# Shaping a Nanobody Against Bacterial Ribosomal Protein bL17

The target, large ribosomal subunit protein bL17: MRHRVAGRKFGRSTKERKALFRNLAISLILHERMTTTEAKAKTVRPIVEKYVTMAREDTEHRRRLLMARLGDERAVAKLFEVLGPRFEGQAGGYTRIYKLGPRRGDGAPMAVIEFVA

The starting binder, a nanobody: QVQLVESGGGLVQPGGSLRLSCAASGFTSDNATDNWVRQPPGKGLEWVSGINTKDGETTYADSVEGRFTIIRDNDKKMVYLQMTSLKTEDTAVYYCARYPDTPEAISPFHEGQGTQVTVSS

A model of the two together, with the target as the first chain:
Amino acid sequence: MRHRVAGRKFGRSTKERKALFRNLAISLILHERMTTTEAKAKTVRPIVEKYVTMAREDTEHRRRLLMARLGDERAVAKLFEVLGPRFEGQAGGYTRIYKLGPRRGDGAPMAVIEFVA
Amino acid sequence: QVQLVESGGGLVQPGGSLRLSCAASGFTSDNATDNWVRQPPGKGLEWVSGINTKDGETTYADSVEGRFTIIRDNDKKMVYLQMTSLKTEDTAVYYCARYPDTPEAISPFHEGQGTQVTVSS
Repeated sequence: MRHRVAGRKFGRSTKERKALFRNLAISLILHERMTTTEAKAKTVRPIVEKYVTMAREDTEHRRRLLMARLGDERAVAKLFEVLGPRFEGQAGGYTRIYKLGPRRGDGAPMAVIEFVA
Repeated sequence: QVQLVESGGGLVQPGGSLRLSCAASGFTSDNATDNWVRQPPGKGLEWVSGINTKDGETTYADSVEGRFTIIRDNDKKMVYLQMTSLKTEDTAVYYCARYPDTPEAISPFHEGQGTQVTVSS
């Protein structure tokens, strides 16, 4: 029986991945524009857009849900007080991504993600 | 107040040369990556070239390598794009842009209003 390299996690746990994207979402919500790798930008985009869609209607239930997801009072407040109202009546399309060149060091493709308007 | 202002665009024949300029003001950090990006007609933004403001290392998209040179004058806070051997596919609005080269995911990205380059017979 040949042994394969099995059991190797693909670089990070589910918990670590959730924490990474939670922090990226918080950063994008608070600053509305950030530079990161293209892969991270494309991954965080649907997460953040879902949160904006949830924040278009301000209810106690939705505030609790987003607080559980984000764990950051400032980001939740900004979602309901700024971003939700900005995109009222719009179903998606809240962000856009610009590709950049490779970064120094590892050559990872970089991108900018930002909220539109 | 951070501002980037591009200039030097125009109409040029294939095979010709043009030099774009970008004046940067209001930045407080000396460690950044300056970029040229372009938007061809009916297309999205396409990265062209970058230069790190601290070590001066340059990078180029495959489509322009060997033809374009990115140059930075730290004293004048100017970034240039020297374009040679221009082709019709180089026609685009060219923007200069900067992001701070920091480890944080919350790096702001600044860009100017753009300058039109048209390469046509």

The site lay mainly on target strands carrying Arg33, Thr35, Tyr98, Leu100 and Val112, with nearby helices and a loop bearing Arg104. It thus combined nonpolar surface with positive charge. Both chains are numbered sequentially, without an antibody numbering scheme.

Every structure and effect described here was computed rather than measured. Each candidate carried one or more swaps in the binder and was compared with the reference, the best design up to that point.

## The strand face and its margins

Candidate 1 changed threonine 58 to aspartate and tyrosine 99 to arginine. Thr58 had no lasting contact, while Tyr99 rested against target Thr35 and Leu100. With these swaps, the prediction showed looser binding. No reliable bound arrangement emerged. Arginine may have suited this partly nonpolar, positively charged site poorly, but its effect could not be separated from that of binder Asp58.

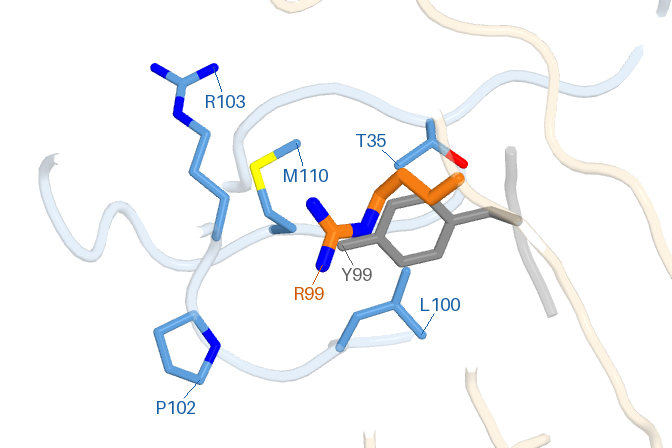
Tyrosine 99 to arginine, with the old side chain gray, the new one orange, and target residues including Thr35 and Leu100 blue. In every panel, a dashed line is a polar contact in that particular model; only those that persist from model to model count as bonds in the text.

Candidate 2 changed isoleucine 106, which only grazed target Ser27, His31 and Met34, to arginine. The predicted effect on affinity was detrimental. The binder could not be placed with confidence, suggesting that even this lightly engaged position had trouble accommodating a long, charged side chain.

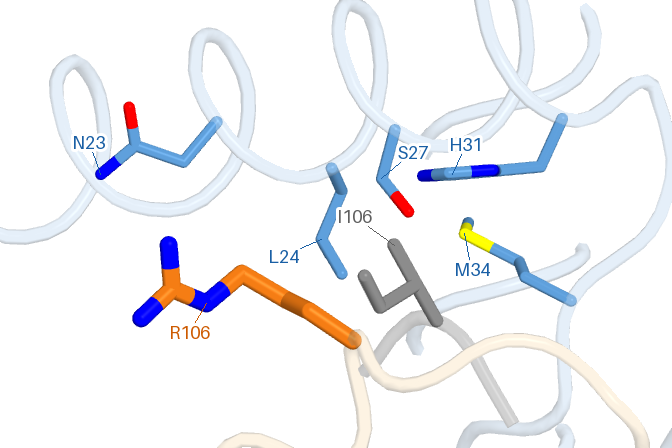
Isoleucine 106 to arginine, with target Leu24, Ser27, His31 and Met34.

Candidate 3 changed tyrosine 99 to tryptophan and phenylalanine 109 to methionine. Tyr99 had covered target Thr35 and Leu100, while Phe109 lay against target Arg33, Leu100 and Val112 and made a backbone hydrogen bond to Arg33. With both introduced, the computed affinity fell. The bound geometry was uncertain; enlarging one ring while removing the other may have spoiled their fit around target Leu100.

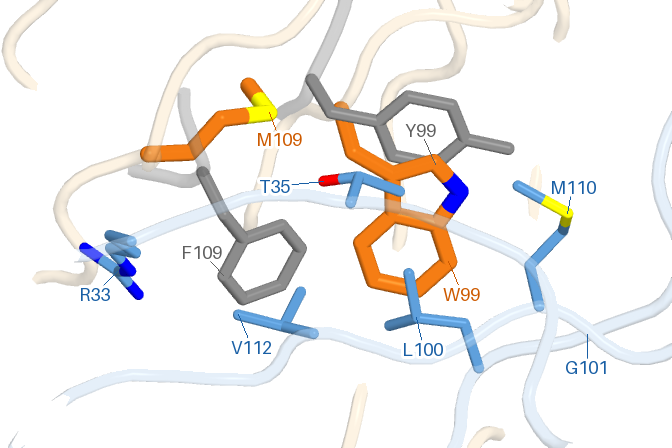
Tyrosine 99 to tryptophan and phenylalanine 109 to methionine, overlaid on the reference pose with target Arg33, Thr35 and Leu100.

Candidate 4 changed isoleucine 106 to leucine and phenylalanine 109 to aspartate, altering both the glancing contact near target Met34 and the ring on target Leu100 and Val112. According to the prediction, it bound worse than the reference. No dependable contacts could be assigned. Burying a carboxylate against nonpolar side chains is generally costly and may have contributed.

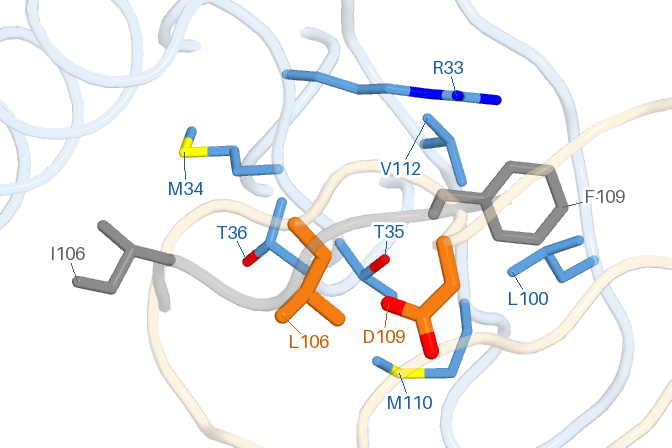
Isoleucine 106 to leucine and phenylalanine 109 to aspartate, overlaid on the reference pose with target Arg33, Met34 and Val112.

Candidate 5 changed glutamate 57, which formed a salt bridge with target Arg104, to aspartate, and phenylalanine 109, on the strands, to histidine. The computed call was that binding went down. The complex was poorly defined. Aspartate's shorter reach and histidine's greater polarity were both plausible causes.

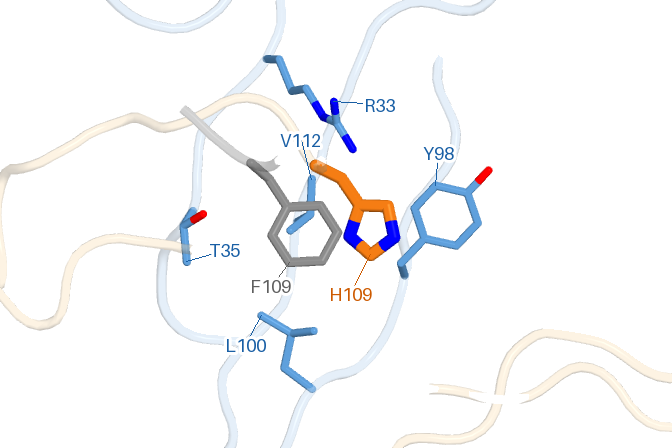
Phenylalanine 109 to histidine, overlaid on the reference pose with target Arg33, Leu100 and Val112.

Candidate 6 changed serine 107 to lysine and phenylalanine 109 to proline. Ser107 had paired backbone to backbone with target Thr35, near the hydrogen bond from Phe109 to target Arg33. The swaps were predicted to hurt binding. No convincing placement resulted. Proline lacks an amide hydrogen and might have disturbed this pairing, while lysine added charge to an already positive site.

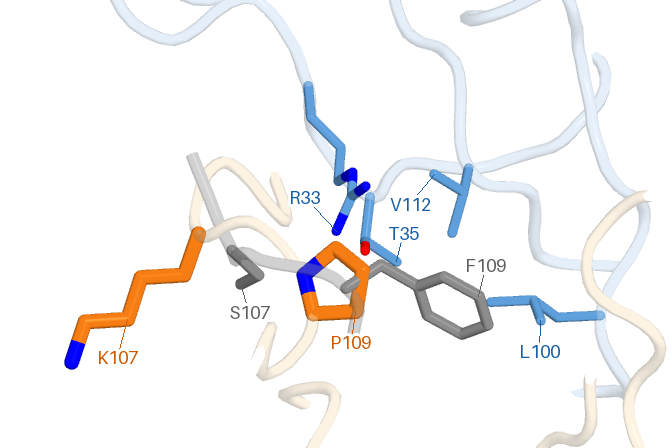
Serine 107 to lysine and phenylalanine 109 to proline, with target Arg33 and Thr35.

Candidate 7 changed tyrosine 99 to serine and phenylalanine 109 to glutamine, replacing both rings beside target Leu100. Introducing them gave looser modelled binding. The binder's position was unresolved, perhaps because the smaller, polar side chains left the nonpolar patch uncovered.

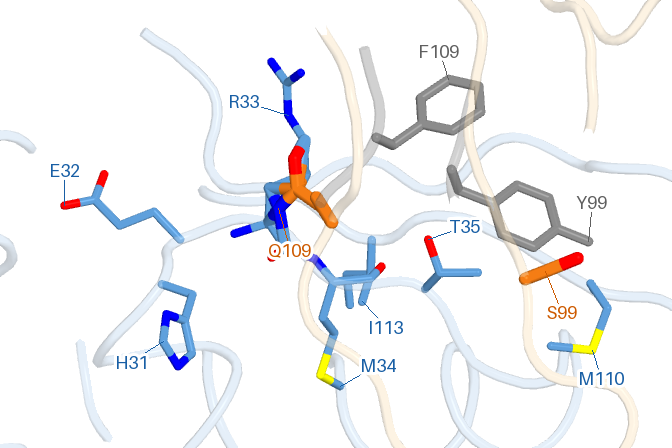
Tyrosine 99 to serine and phenylalanine 109 to glutamine, with target Arg33, Met34, Thr35 and Met110.

Candidate 8 changed the same neighbours of target Leu100, tyrosine 99 to leucine and phenylalanine 109 to tryptophan. The expected effect on affinity was detrimental. No trustworthy arrangement appeared. Since both replacements were hydrophobic, nonpolar character alone was apparently insufficient for this pair of positions.

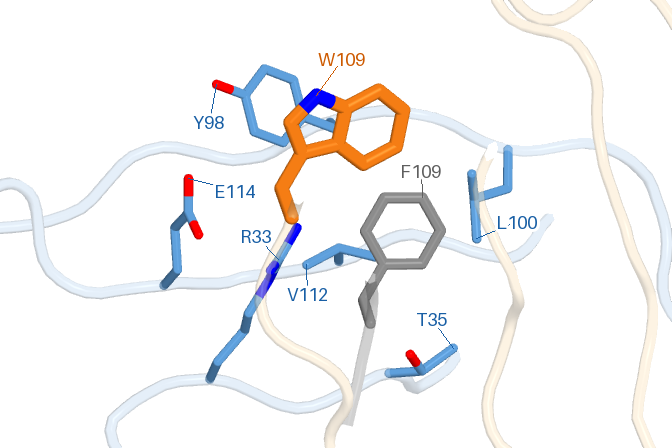
Phenylalanine 109 to tryptophan, overlaid on the reference pose with target Arg33, Leu100 and Val112.

Candidate 9 changed alanine 105 to serine and phenylalanine 109 to tyrosine. Ala105 had brushed target Leu24, Met34 and Thr35, while Phe109 occupied the strand patch. With these introduced, predicted affinity held about steady, and the starting design remained the reference. Ser105 had no persistent partner, Tyr109 lay against target Arg33, Thr35 and Val112, and binder Glu104 gained a salt bridge to target Lys40. Keeping a six-membered aromatic ring probably preserved much of the packing.

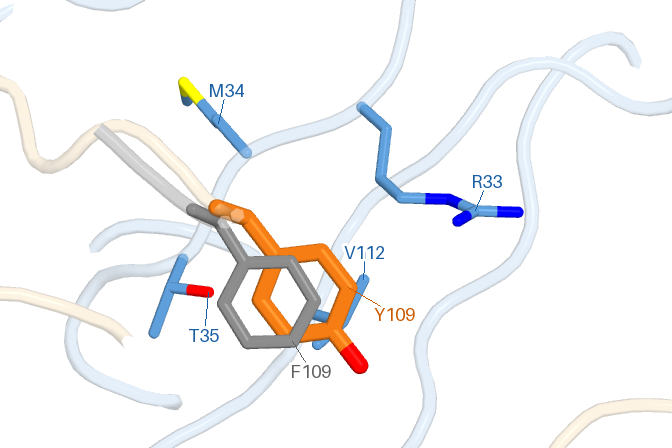
Phenylalanine 109 to tyrosine, with the old binder overlaid on the new pose beside target Arg33, Thr35 and Val112.

## The Arg104 loop and the neighbouring strands

Candidate 10 changed aspartate 55 to histidine and histidine 110 to glutamine. Asp55 had leaned on target Arg104 and formed a salt bridge with it; His110 had no regular contact. The candidate was predicted to bind much as the reference did and was not kept. His55 still touched the arginine without the bridge, and Gln110 stayed free. Binder Pro103 gained a backbone hydrogen bond to target Arg103 and binder Pro108 met target His31, while binder Phe109 left target Leu100. These gains and losses may have cancelled.

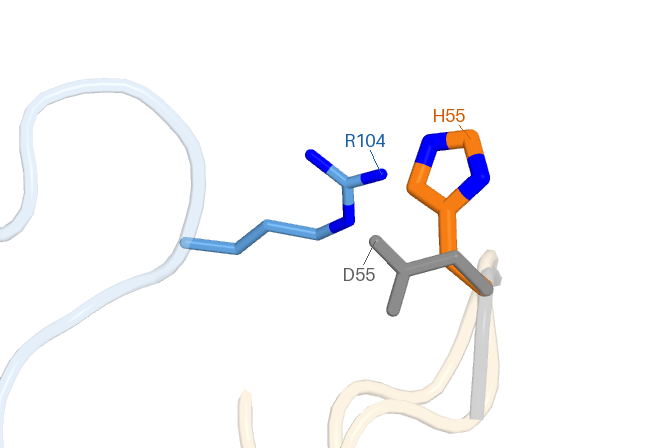
Aspartate 55 to histidine, with the old binder overlaid on the new pose beside target Arg104.

Candidate 11 changed phenylalanine 109 to aspartate and histidine 110 to leucine. Of these, only Phe109 had consistently touched the target. The computed verdict was that binding went down. Contacts could not be read reliably, but as in candidate 4, a charge replacing the ring beside target Leu100 and Val112 was a likely burden.

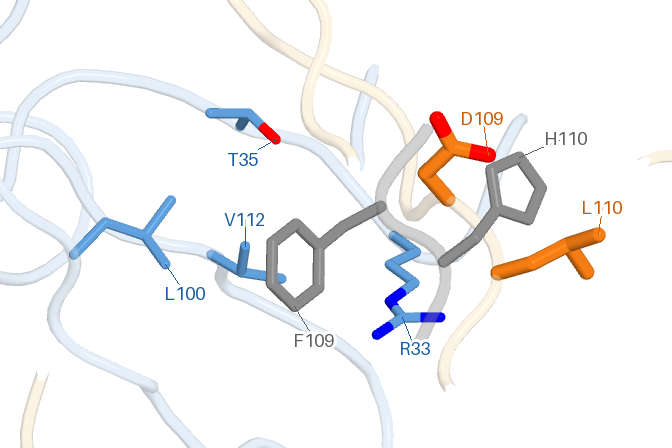
Phenylalanine 109 to aspartate and histidine 110 to leucine, overlaid on the reference pose with target Arg33, Leu100 and Val112.

Candidate 12 changed aspartate 55, a partner of target Arg104, to glutamate, and phenylalanine 109, on the strand patch, to glutamine. This pair hurt predicted binding. The binder found no well-defined position. Because glutamate preserved the negative charge, loss of the ring seemed the likelier cause, though neither swap was tested alone.

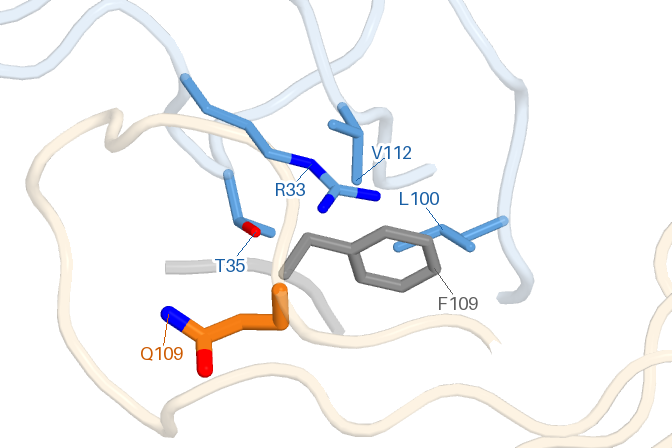
Phenylalanine 109 to glutamine, overlaid on the reference pose with target Arg33, Leu100 and Val112.

Candidate 13 changed asparagine 52 to tyrosine and phenylalanine 109 to tyrosine. Asn52 had touched target Arg104, and Phe109 target Arg33, Leu100 and Val112. With these swaps, the prediction showed tighter binding, and the candidate became the reference. Tyr52 lay along target Arg103 and Arg104 and hydrogen-bonded to the backbone of target Pro102. Tyr109 kept the old packing partners without the backbone hydrogen bond. The longer reach of Tyr52 offered a plausible explanation, although the pair shared the credit.

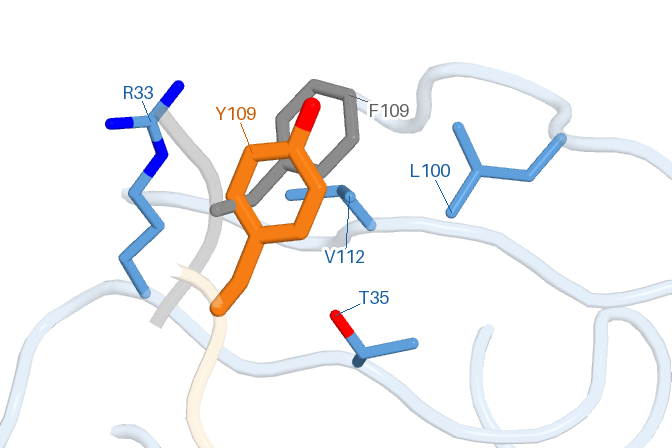
Phenylalanine 109 to tyrosine, with target Arg33, Thr35, Leu100 and Val112.

Candidate 14 changed aspartate 55 to glycine and tyrosine 109 back to phenylalanine. Asp55 had bridged to target Arg104, and Tyr109 had covered target Arg33, Leu100 and Val112. Modelled affinity held roughly steady, so the reference stood. Neither new residue kept a stable contact, although binder Lys54 gained a backbone hydrogen bond to target Arg104. The contacts did not readily explain why the losses cost so little.

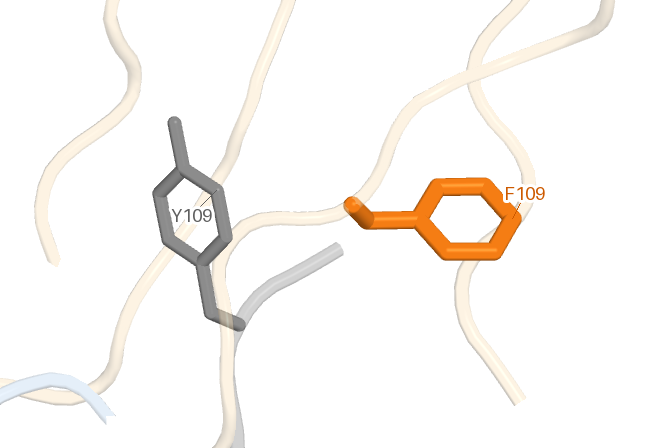
Tyrosine 109 to phenylalanine, with the old binder overlaid on the new pose and no target residue near enough to draw.

## The helical edge

Candidate 15 changed glutamate 104 to aspartate and alanine 105 to glycine. In the reference, Glu104 had no lasting partner, and Ala105 made a backbone hydrogen bond to target Thr36. According to the prediction, this candidate bound better, and both swaps were carried forward. Asp104 just reached target Lys40, and Gly105 retained the hydrogen bond. Binder Ile106 lost contact with target Ser27, and binder Lys54 came near the like charge of target Arg104. These contacts did not account for the gain, though glycine may have let the binder loop settle with less strain.

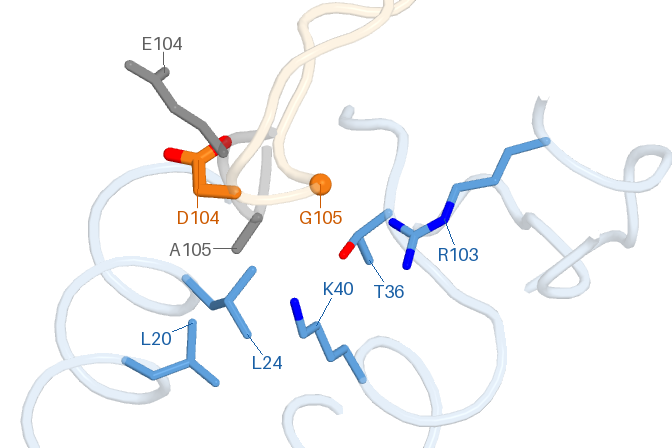
Glutamate 104 to aspartate and alanine 105 to glycine, with target Leu24, Thr36 and Lys40.

## The Leu100 patch and Arg104

Candidate 16 changed tyrosine 109, which by then touched target Arg33 and Val112, to tryptophan. The computed call was that binding went up, making this the reference. Trp109 kept both partners and also reached target Leu100, so the larger ring probably covered the patch more fully. Tryptophan had also appeared in candidate 8, whose poorer result may therefore have reflected binder Leu99 or the different surrounding sequence.

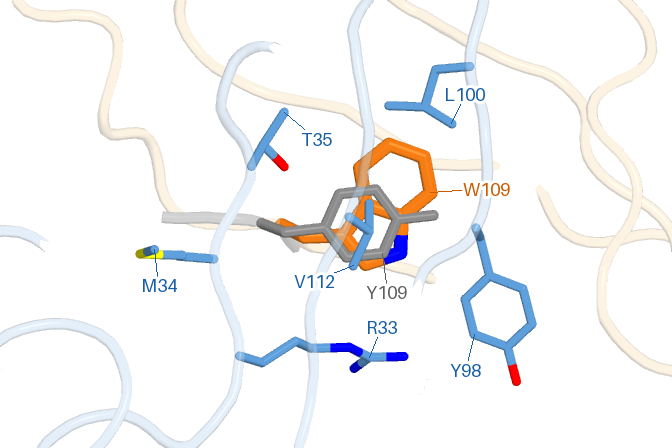
Tyrosine 109 to tryptophan, with target Arg33, Leu100 and Val112.

Candidate 17 changed aspartate 34 to methionine and lysine 54 to glutamate. Asp34 had no sustained contact, while Lys54 lay against target Arg104, positive beside positive. The swaps were predicted to help binding, and both were kept. Glu54 stayed against the arginine and formed a salt bridge, whereas binder Met34 found no steady partner. Turning repulsion into attraction was the likely reason, although an indirect contribution from the methionine could not be excluded.

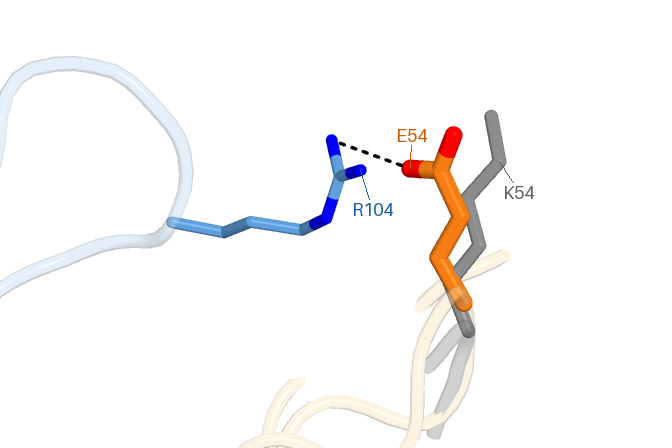
Lysine 54 to glutamate, with target Arg104.

## The whole interface

Candidate 17 was the best design overall, with a confidently modelled interface and far better predicted binding than the start.

Its sequence: QVQLVESGGGLVQPGGSLRLSCAASGFTSDNATMNWVRQPPGKGLEWVSGIYTEDGETTYADSVEGRFTIIRDNDKKMVYLQMTSLKTEDTAVYYCARYPDTPDGISPWHEGQGTQVTVSS

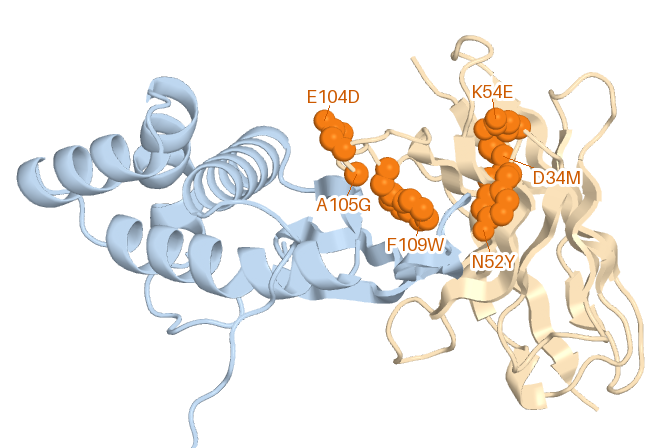
The final complex, with the target pale blue, the binder pale orange, and side chains that differ from the start as orange spheres.

On the strands, the predictions favored large aromatic side chains: binder Trp109 against target Arg33, Leu100 and Val112, and binder Tyr99 against target Thr35, Leu100 and Met110. Binder Leu45 and Trp47 extended this nonpolar cover, the former on target Tyr98 and the latter on target Leu100 and Gly101. Binder Gly105 and Ser107 supplied backbone hydrogen bonds to target Thr36 and Thr35, respectively, with binder Ile106 resting on target Leu24.

Around the target's arginines, the predictions favored a ring accompanied by acids. Binder Tyr52 lay along target Arg103 and Arg104, binder Glu54 and Asp55 paired with Arg104, and binder Glu111 paired with target Arg33. The Asp55 bridge appeared dispensable in the combinations tried.

The predictions argued against positive charge at binder positions 54 and 106, against replacing Tyr99, and against giving position 109 anything other than phenylalanine, tyrosine or tryptophan. Most of these cautions came from paired swaps, so they were less firmly established than the preference for isoleucine over arginine at 106 and for tryptophan over tyrosine at 109.